# Side-chain preferences of a nanobody modelled against an ArsR/SmtB metalloregulator

The target is a bacterial transcription factor of the ArsR/SmtB family, whose members typically repress genes until they sense a metal or metalloid. The sequence used here may represent only one domain of the protein.

Target sequence: MQNEAALFKVLSDQTRLRMAVLLASHGETCVCRLAEALDEPDYKVSRHLGIMRSSGMVEARREGTWMYYKLVEPRHRLEECLQGCFRDCLAKHKTIKADMNRLEKATCAK

Starting binder, a 114-residue nanobody (VHH): QVQLQESGGGLVQAGGSLRLSCAASGSISSNNMMGWYRQAPGKQREFVAISYVGQLYYAGSVKGRFTISRDNAKNTVYLQMNSLEPEDTAVYYCNVLIGEDDYWGQGTQVTVSA

Folding the sequences together gives this model.
């Protein structure tokens, strides 16, 4: 149960939970857009993504100077159920709706 | 066990420069986030700069004046501080993030005189 407990421990932080829901609903997203969506400094978002990546929850892709993150493809039934829960249950939460609105309006100056 | 050793602090006149170094020993990889924070007397520790997988982030108050760099072969992070101001006076701490855990150095004093 160590791997399963580690997964829930990562999700116990509100910022990481919000980010997991955004990634499940919107898909692959860069740090800048996530930071605007969460209304958090980009360095704090990058730290959370580092924790999520170290746990195996997200994967990163570099494109030039940009880093993009997405949830890993589900490897187990538990991961499938959690990601479905993010999309179908948590995406309706008022906090997530506000995050999603900011995500879609994010401009990220290059 | 991870140990961090800062060096390069000191007393400098306003407008001057300093270069801080932090060598990490123990179980560290190039994928671990490393950076710098600082704490002035009577204030909370604040973010200065971090380096993570080729991405660099700076506090707004230091952007354009400070440059973080990293030598992955030596597990060492540097902070080049130019155009120093008295407001930069603080103890500067090296940081590494491993999993969810933050590891800190002992700190190095930077004092900027008018």
């Amino acid at each position: 149960m160590q791997n399963e407990a580690a997964l829930f421990k990562v999700l116990s932080d509100q910022t990481r939970l919000r980010m997991a829901v955004l990634l499940a609903s919107h898909g692959e997203t860069c740090v800048c857009r996530l930071a605007e969506a969460l209304d958090e400094p980009d360095y704090k978002v990058s730290r959370h993504l580092g924790i999520m990546r170290s746990s195996g929850m997200v994967e990163a892709r570099r494109e030039g100077t940009w880093m993009y993150y997405k949830l890993v493809e589900p490897r187990h039934r538990l991961e499938e159920c959690l990601q479905g829960c993010f999309r179908d249950c948590l995406a309706k939460h008022k906090t997530i709706k506000a995050d999603m609105n900011r995500l879609e309006k994010a401009t990220c100056a290059k | 066990q991870v140990q961090l050793q800062e060096s390069g602090g000191g007393l400098v006149q306003a407008g001057g420069s300093l270069r801080l170094s932090c060598a990490a020993s123990g179980s560290i990889s190039s994928n671990n986030m490393m950076g710098w924070y600082r704490q002035a007397p009577g204030k909370q520790r604040e973010f200065v700069a971090i380096s993570y997988v080729g991405q660099l982030y700076y506090a707004g108050s230091v952007k354009g004046r400070f440059t973080i760099s990293r030598d992955n072969a030596k597990n060492t992070v540097y902070l080049q501080m130019n155009s120093l101001e008295p407001e930069d006076t603080a103890v500067y701490y090296c940081n590494v993030l491993i999993g969810e855990d933050d590891y800190w150095g002992q700190g190095t004093q930077v004092t900027v005189s008018a």

The site is largely helical. It centres on the target's stretch from D42 to S54, which presents aromatic Y43, polar S46, aliphatic I51 and basic R47 and R53. Other target helices contribute K9, R16 and V31, strands supply R62 and M67, and a loop carries T65. Numbering is sequential along each chain and follows no antibody convention. All structures and outcomes described here are computed, and none rests on a binding measurement.

## 1. Y52H

The CDR2 mutation Y52H yields a predicted gain over the starting design. Tyrosine lies against the target's G50 and hydrogen-bonds to R53. Histidine keeps the R53 bond and trades the G50 contact for hydrogen bonds to the side chain and backbone of target S46. Elsewhere, the backbone of binder N31 bonds to target R53, and binder Y57 reaches target V31.

A compact ring that can both donate and accept hydrogen bonds plausibly suits this polar patch. The candidate becomes the current lead.

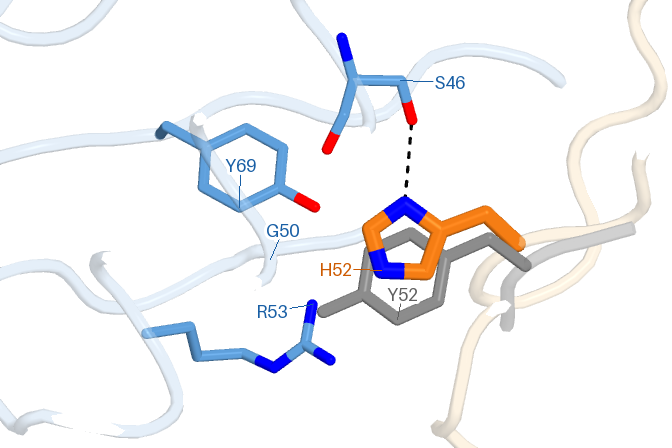
Y52H, with the old side chain in gray, the new one in orange, and target residues S46, G50, R53 and Y69 in blue. Throughout, dashed lines are the polar contacts of just the one model drawn; the text follows the consensus of the predictions, so the two can differ.

## 2. M33N

In CDR1, M33N produces a predicted loss. Methionine rests against the target's S46 and R47, whereas the shorter, polar asparagine only grazes R47. Giving up nonpolar contact with the arginine is the likely cost, and the current lead keeps M33.

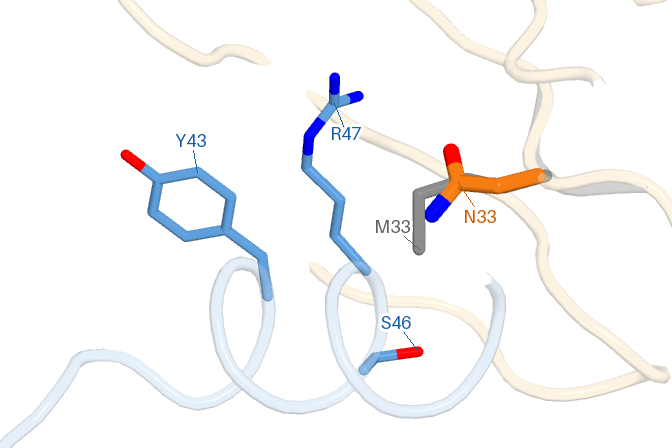
M33N beside target residues Y43, S46 and R47.

## 3. G99R

G99R, in CDR3, leaves the prediction essentially unchanged. Glycine is at the edge of contact with the target's I51 and S54. Arginine settles against S54, while binder Y57 loses touch with target V31. These changes may be minor or may cancel, and the mutation is not retained.

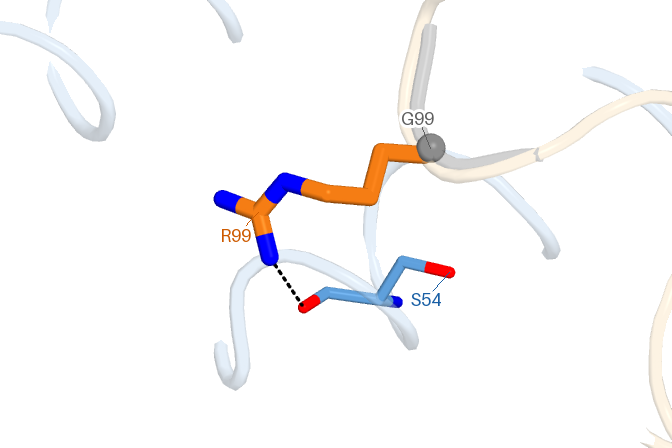
G99R beside target residue S54.

## 4. Y57S

A large predicted loss follows Y57S in CDR2. Tyrosine spreads across the target's V31, D42, Y43 and S46, but serine scarcely reaches D42 and Y43. Binder H52 also loses its hydrogen bonds to target S46, and binder V53 its backbone bond to target R62.

New contacts from binder N31 to target R53 and from binder Q55 to target V31 do not compensate. The ring appears both to cover the target surface and to hold neighbouring CDR2 residues in position, and Y57 stays.

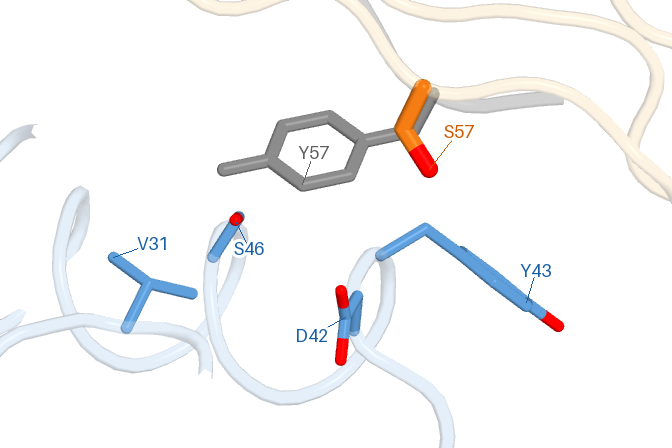
Y57S with target residues V31, D42, Y43 and S46.

## 5. D102Y

The CDR3 mutation D102Y gives a large predicted loss. Aspartate forms a salt bridge with the target's R47. With tyrosine, the binder cannot be placed reliably, so its new contacts are unknown. Removing the charge while adding bulk is a reasonable, though unconfirmed, explanation. The current lead stands.

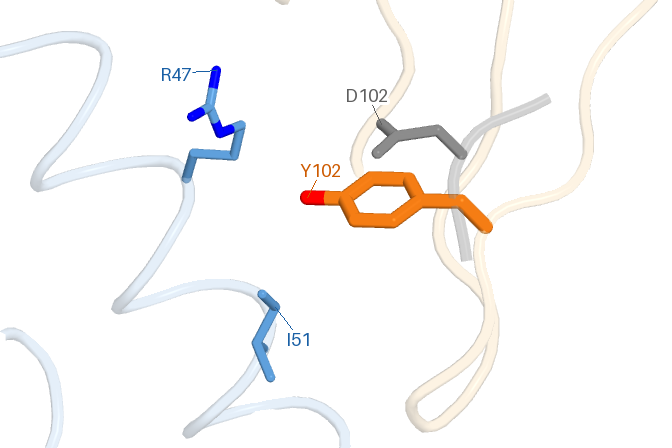
D102Y near target residues R47 and I51.

## 6. Y57R

Y57R, in CDR2, results in a large predicted loss and is discarded. Where tyrosine covers the target's V31, D42, Y43 and S46, the arginine variant has no dependable modelled arrangement to interpret. Taken with Y57S, this suggests that the surface favors a broad aromatic ring, for which length and a charge opposite to D42 are no substitute.

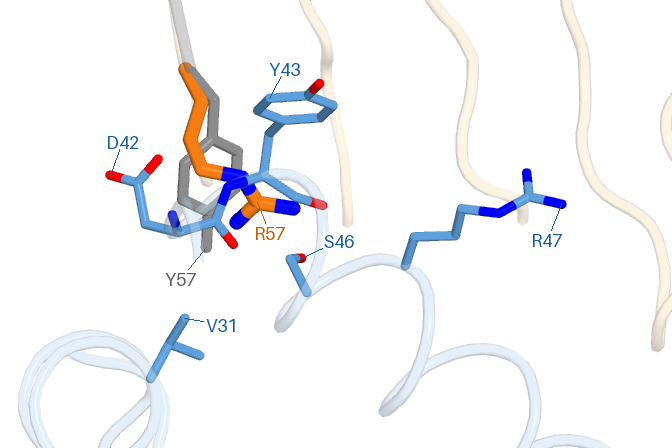
Y57R superimposed on the earlier design's pose, with target residues V31, D42, Y43, S46 and R47.

## 7. H52Q

With H52Q in CDR2, the candidate shows a large predicted loss. Glutamine preserves histidine's hydrogen bonds to the side chain and backbone of target S46, but lacks the bond to target R53. That difference alone need not explain so large an effect. The ring's shape and rigidity may matter, since a flexible glutamine generally costs more to fix in place. H52 is kept.

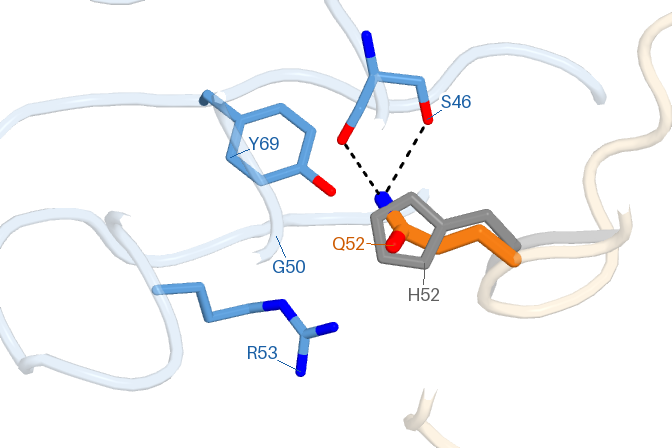
H52Q among target residues S46, G50, R53 and Y69.

## 8. N31E

No appreciable predicted change accompanies N31E in CDR1. Asparagine and glutamate both hydrogen-bond to the target's R53 through the binder's backbone, an interaction that requires no particular side chain. The added negative charge finds no salt bridge, and the mutation is set aside.

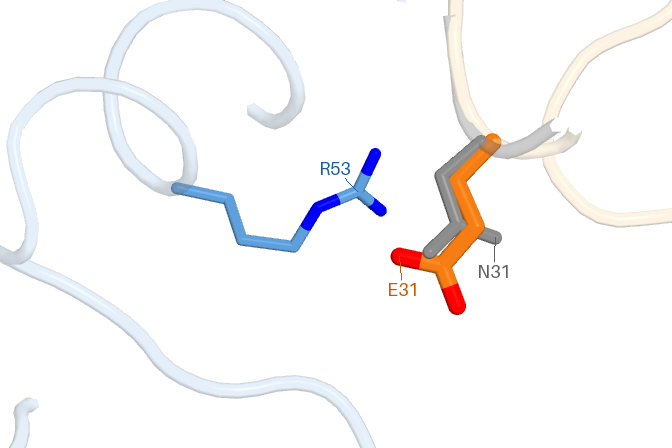
N31E next to target residue R53.

## 9. G54W

Introducing G54W into CDR2 causes a predicted loss. Glycine makes only marginal contact with the target's R62, while tryptophan lies against R62 and M67. Binder Y57 gains a hydrogen bond to target S46 but leaves target V31, and the backbone of binder V53 no longer bonds to R62.

The bulky indole seems to gain its contacts by disturbing the loop, which may also rely on glycine's conformational freedom. The current lead retains G54.

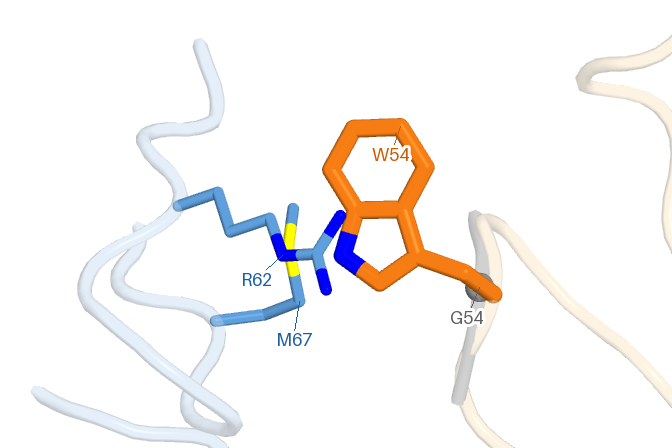
G54W with target residues R62 and M67.

## 10. N31R

The CDR1 mutation N31R is predicted to be about neutral. The backbone hydrogen bond to the target's R53 survives, although the new side chain brings a positive charge close to that arginine. Solvent exposure could soften the repulsion, which would fit the tolerance of glutamate as well. The mutation is not carried forward.

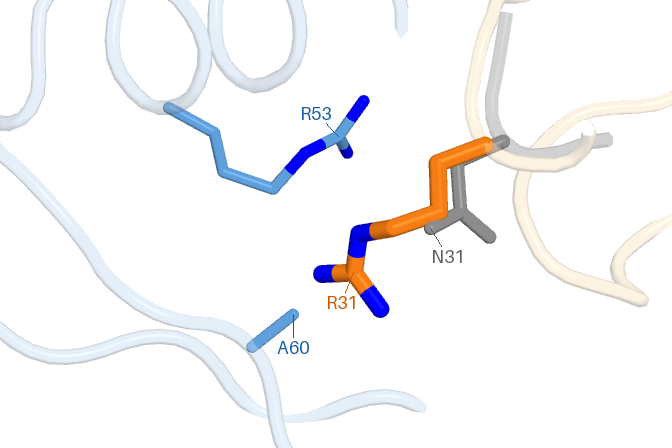
N31R near target residues R53 and A60.

## 11. D102S

D102S in CDR3 leads to a predicted loss. The salt bridge to the target's R47 becomes a hydrogen bond from an uncharged hydroxyl, and binder Y57 slips away from target V31. Both replacements tried at this position remove the negative charge and both fare worse, which points to the ion pair as valuable. Serine may cost less than tyrosine because it is small and still engages R47. D102 remains.

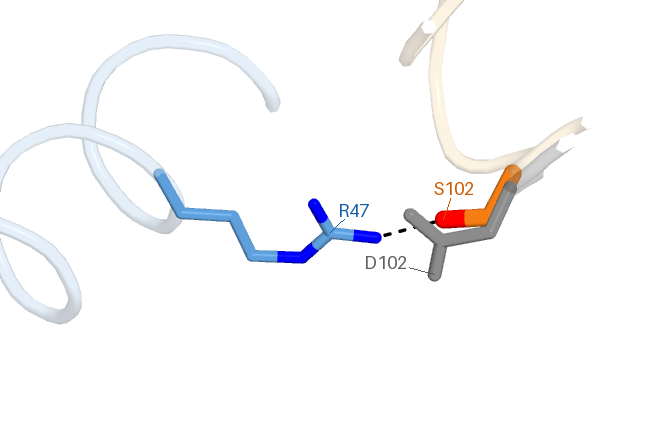
D102S beside target residue R47.

## 12. V53L

A predicted gain comes from V53L in CDR2. Like valine, leucine contacts the target's M67 and bonds through its backbone to R62, but its longer side chain also leans on target R53. Nonpolar contact with the aliphatic part of that arginine probably accounts for the benefit.

Binder H52 loses its hydrogen bond to target R53 in the process, so that bond is unlikely to be the whole reason histidine outperforms glutamine. The current lead now carries Y52H and V53L.

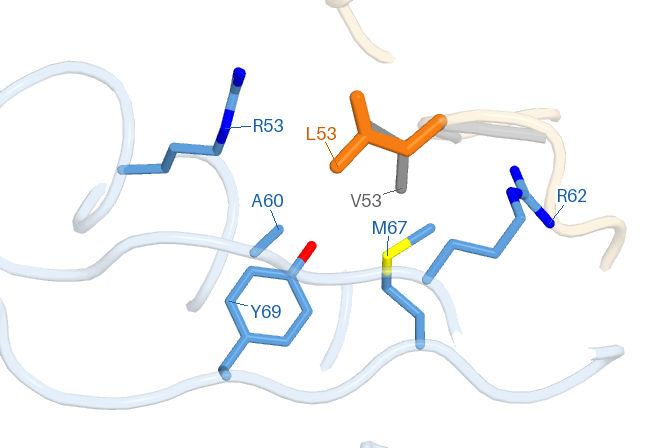
V53L among target residues R53, A60, R62, M67 and Y69.

## 13. N31D

N31D, in CDR1, brings neither a predicted gain nor a loss. In the current lead, asparagine only brushes the target's R53, and aspartate turns this into a salt bridge. The attraction may be offset by the cost of stripping water from the charged groups. Like glutamate and arginine, aspartate makes little difference here and is not adopted.

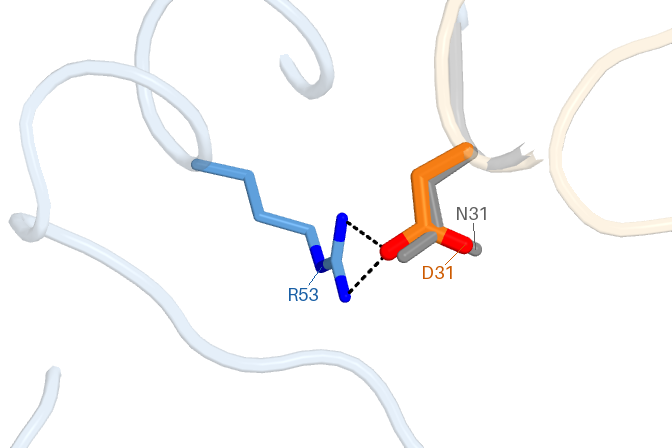
N31D next to target residue R53.

## 14. E100I

The prediction holds roughly level with E100I in CDR3. Glutamate pairs with the target's K9 and rests on I51, whereas isoleucine keeps only the I51 contact. Either the salt bridge contributes little overall or a more hydrophobic side chain makes up for it. The current lead keeps E100.

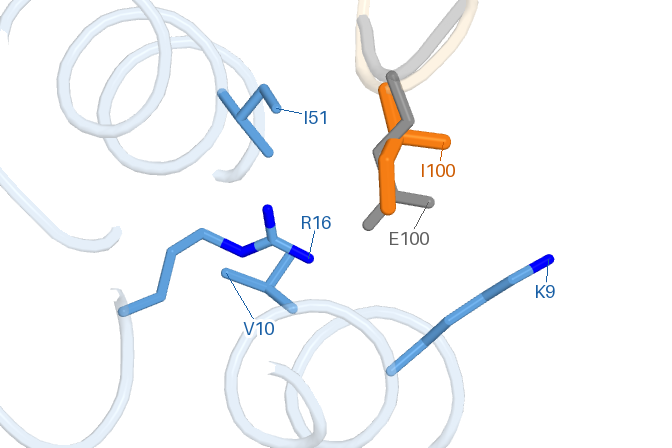
E100I with target residues K9, V10, R16 and I51.

## 15. M33V

In CDR1, M33V produces a predicted gain. Methionine touches the target's S46 and R47. Valine contacts only R47, and binder N95 in CDR3 acquires a hydrogen bond to the same arginine.

A short, branched hydrophobic residue may support R47 while leaving it room to meet N95. Smaller size alone seems insufficient, given the loss with asparagine. M33V joins Y52H and V53L in the current lead.

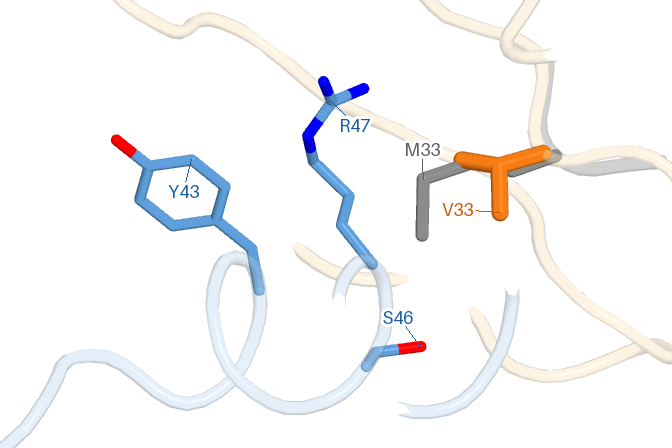
M33V beside target residues Y43, S46 and R47.

## 16. L97K

The candidate bearing L97K in CDR3 shows a predicted loss. Leucine sits against the target's R47 and I51. Lysine maintains the I51 contact but puts a positive charge near R47, and a new hydrogen bond from binder Y37 to that arginine does not redress the balance. Repulsion and lost nonpolar contact are the probable causes, and L97 stays.

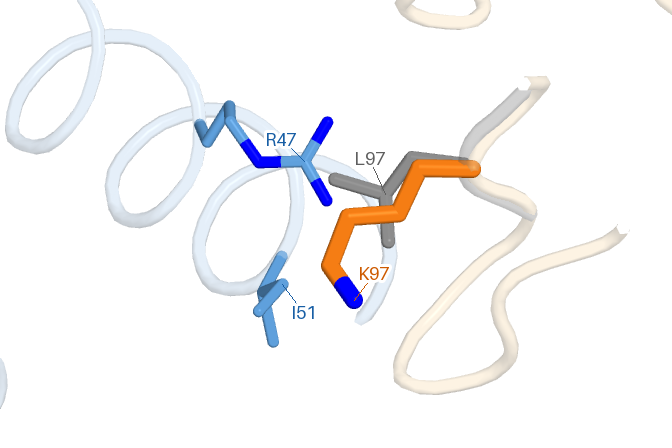
L97K near target residues R47 and I51.

## 17. V33E

V33E in CDR1 incurs a predicted loss. Glutamate retains valine's contact with the target's R47 and adds a salt bridge to it, so the contacts alone do not explain the result. Because binder D102 already pairs with R47, another carboxylate may not repay the cost of its partial burial. Together with M33N, this suggests a preference for a nonpolar residue, and V33 is kept.

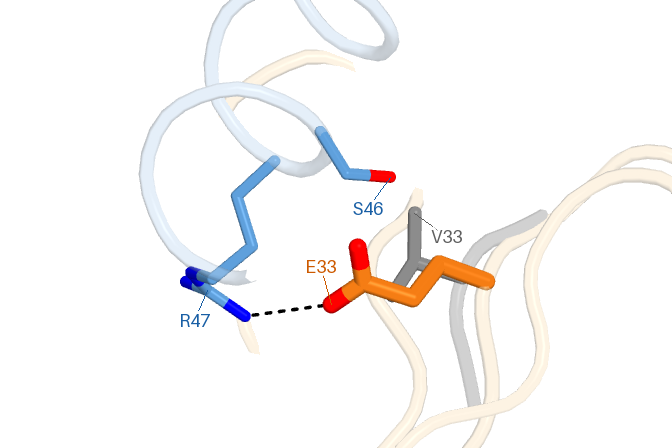
V33E with target residues S46 and R47.

## 18. G99R

Made on the current lead, the CDR3 mutation G99R again has no clear predicted effect. Glycine and arginine alike make only glancing contact with the target's I51 and S54. The position appears peripheral in both backgrounds, and glycine is retained.

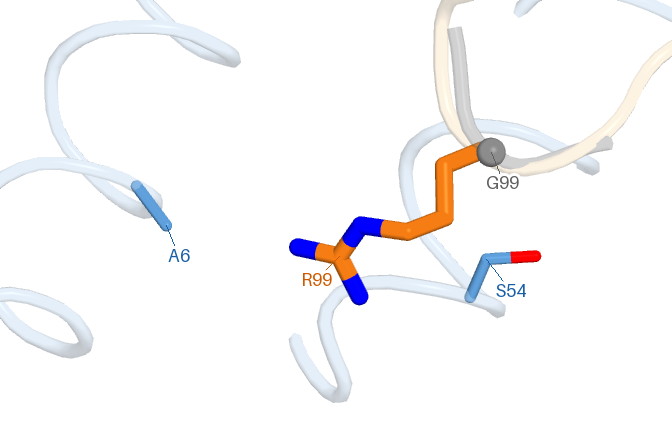
G99R near target residues A6 and S54.

## The resulting design

The best design overall combines M33V, Y52H and V53L. It represents a large predicted gain over the starting nanobody, and its interface is modelled with confidence.

Final sequence: QVQLQESGGGLVQAGGSLRLSCAASGSISSNNVMGWYRQAPGKQREFVAISHLGQLYYAGSVKGRFTISRDNAKNTVYLQMNSLEPEDTAVYYCNVLIGEDDYWGQGTQVTVSA

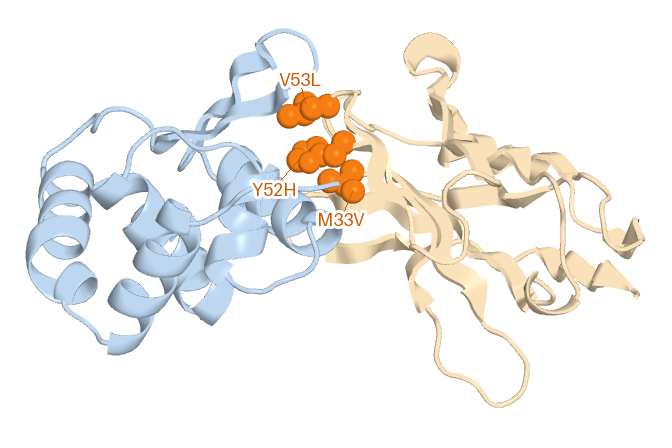
The whole final complex, with the target in pale blue, the binder in pale orange, and the side chains changed by M33V, Y52H and V53L as orange spheres.

## What the target favors in a binder

The predictions favor surrounding the target's R47 with complementary chemistry. On the binder, this means a compact hydrophobic residue at 33, leucine at 97, a hydrogen-bonding partner in N95 and a negative charge at 102. The polar replacements tried at 33, a positive charge at 97 and removal of the acid at 102 are all disfavored.

In CDR2, the predictions favor tyrosine at 57 to cover the target's V31, D42, Y43 and S46, histidine at 52 to hydrogen-bond with target S46, and leucine at 53 to lie against target R53. Exchanging the ring at 52 or 57 for a small or flexible side chain carries a large predicted cost, and tryptophan at binder position 54 is also best avoided. Binder F47 and I50 contact target Y43, and binder Q55 engages target T65 and M67, although no mutation tests their importance.

Binder positions 31, 99 and 100 tolerate the replacements tried, and adding or removing a salt bridge there has little predicted effect. Overall, the modelled interface favors well-fitted side chains along the target helix bearing Y43, S46, R47 and R53 over additional bulk or additional ion pairs.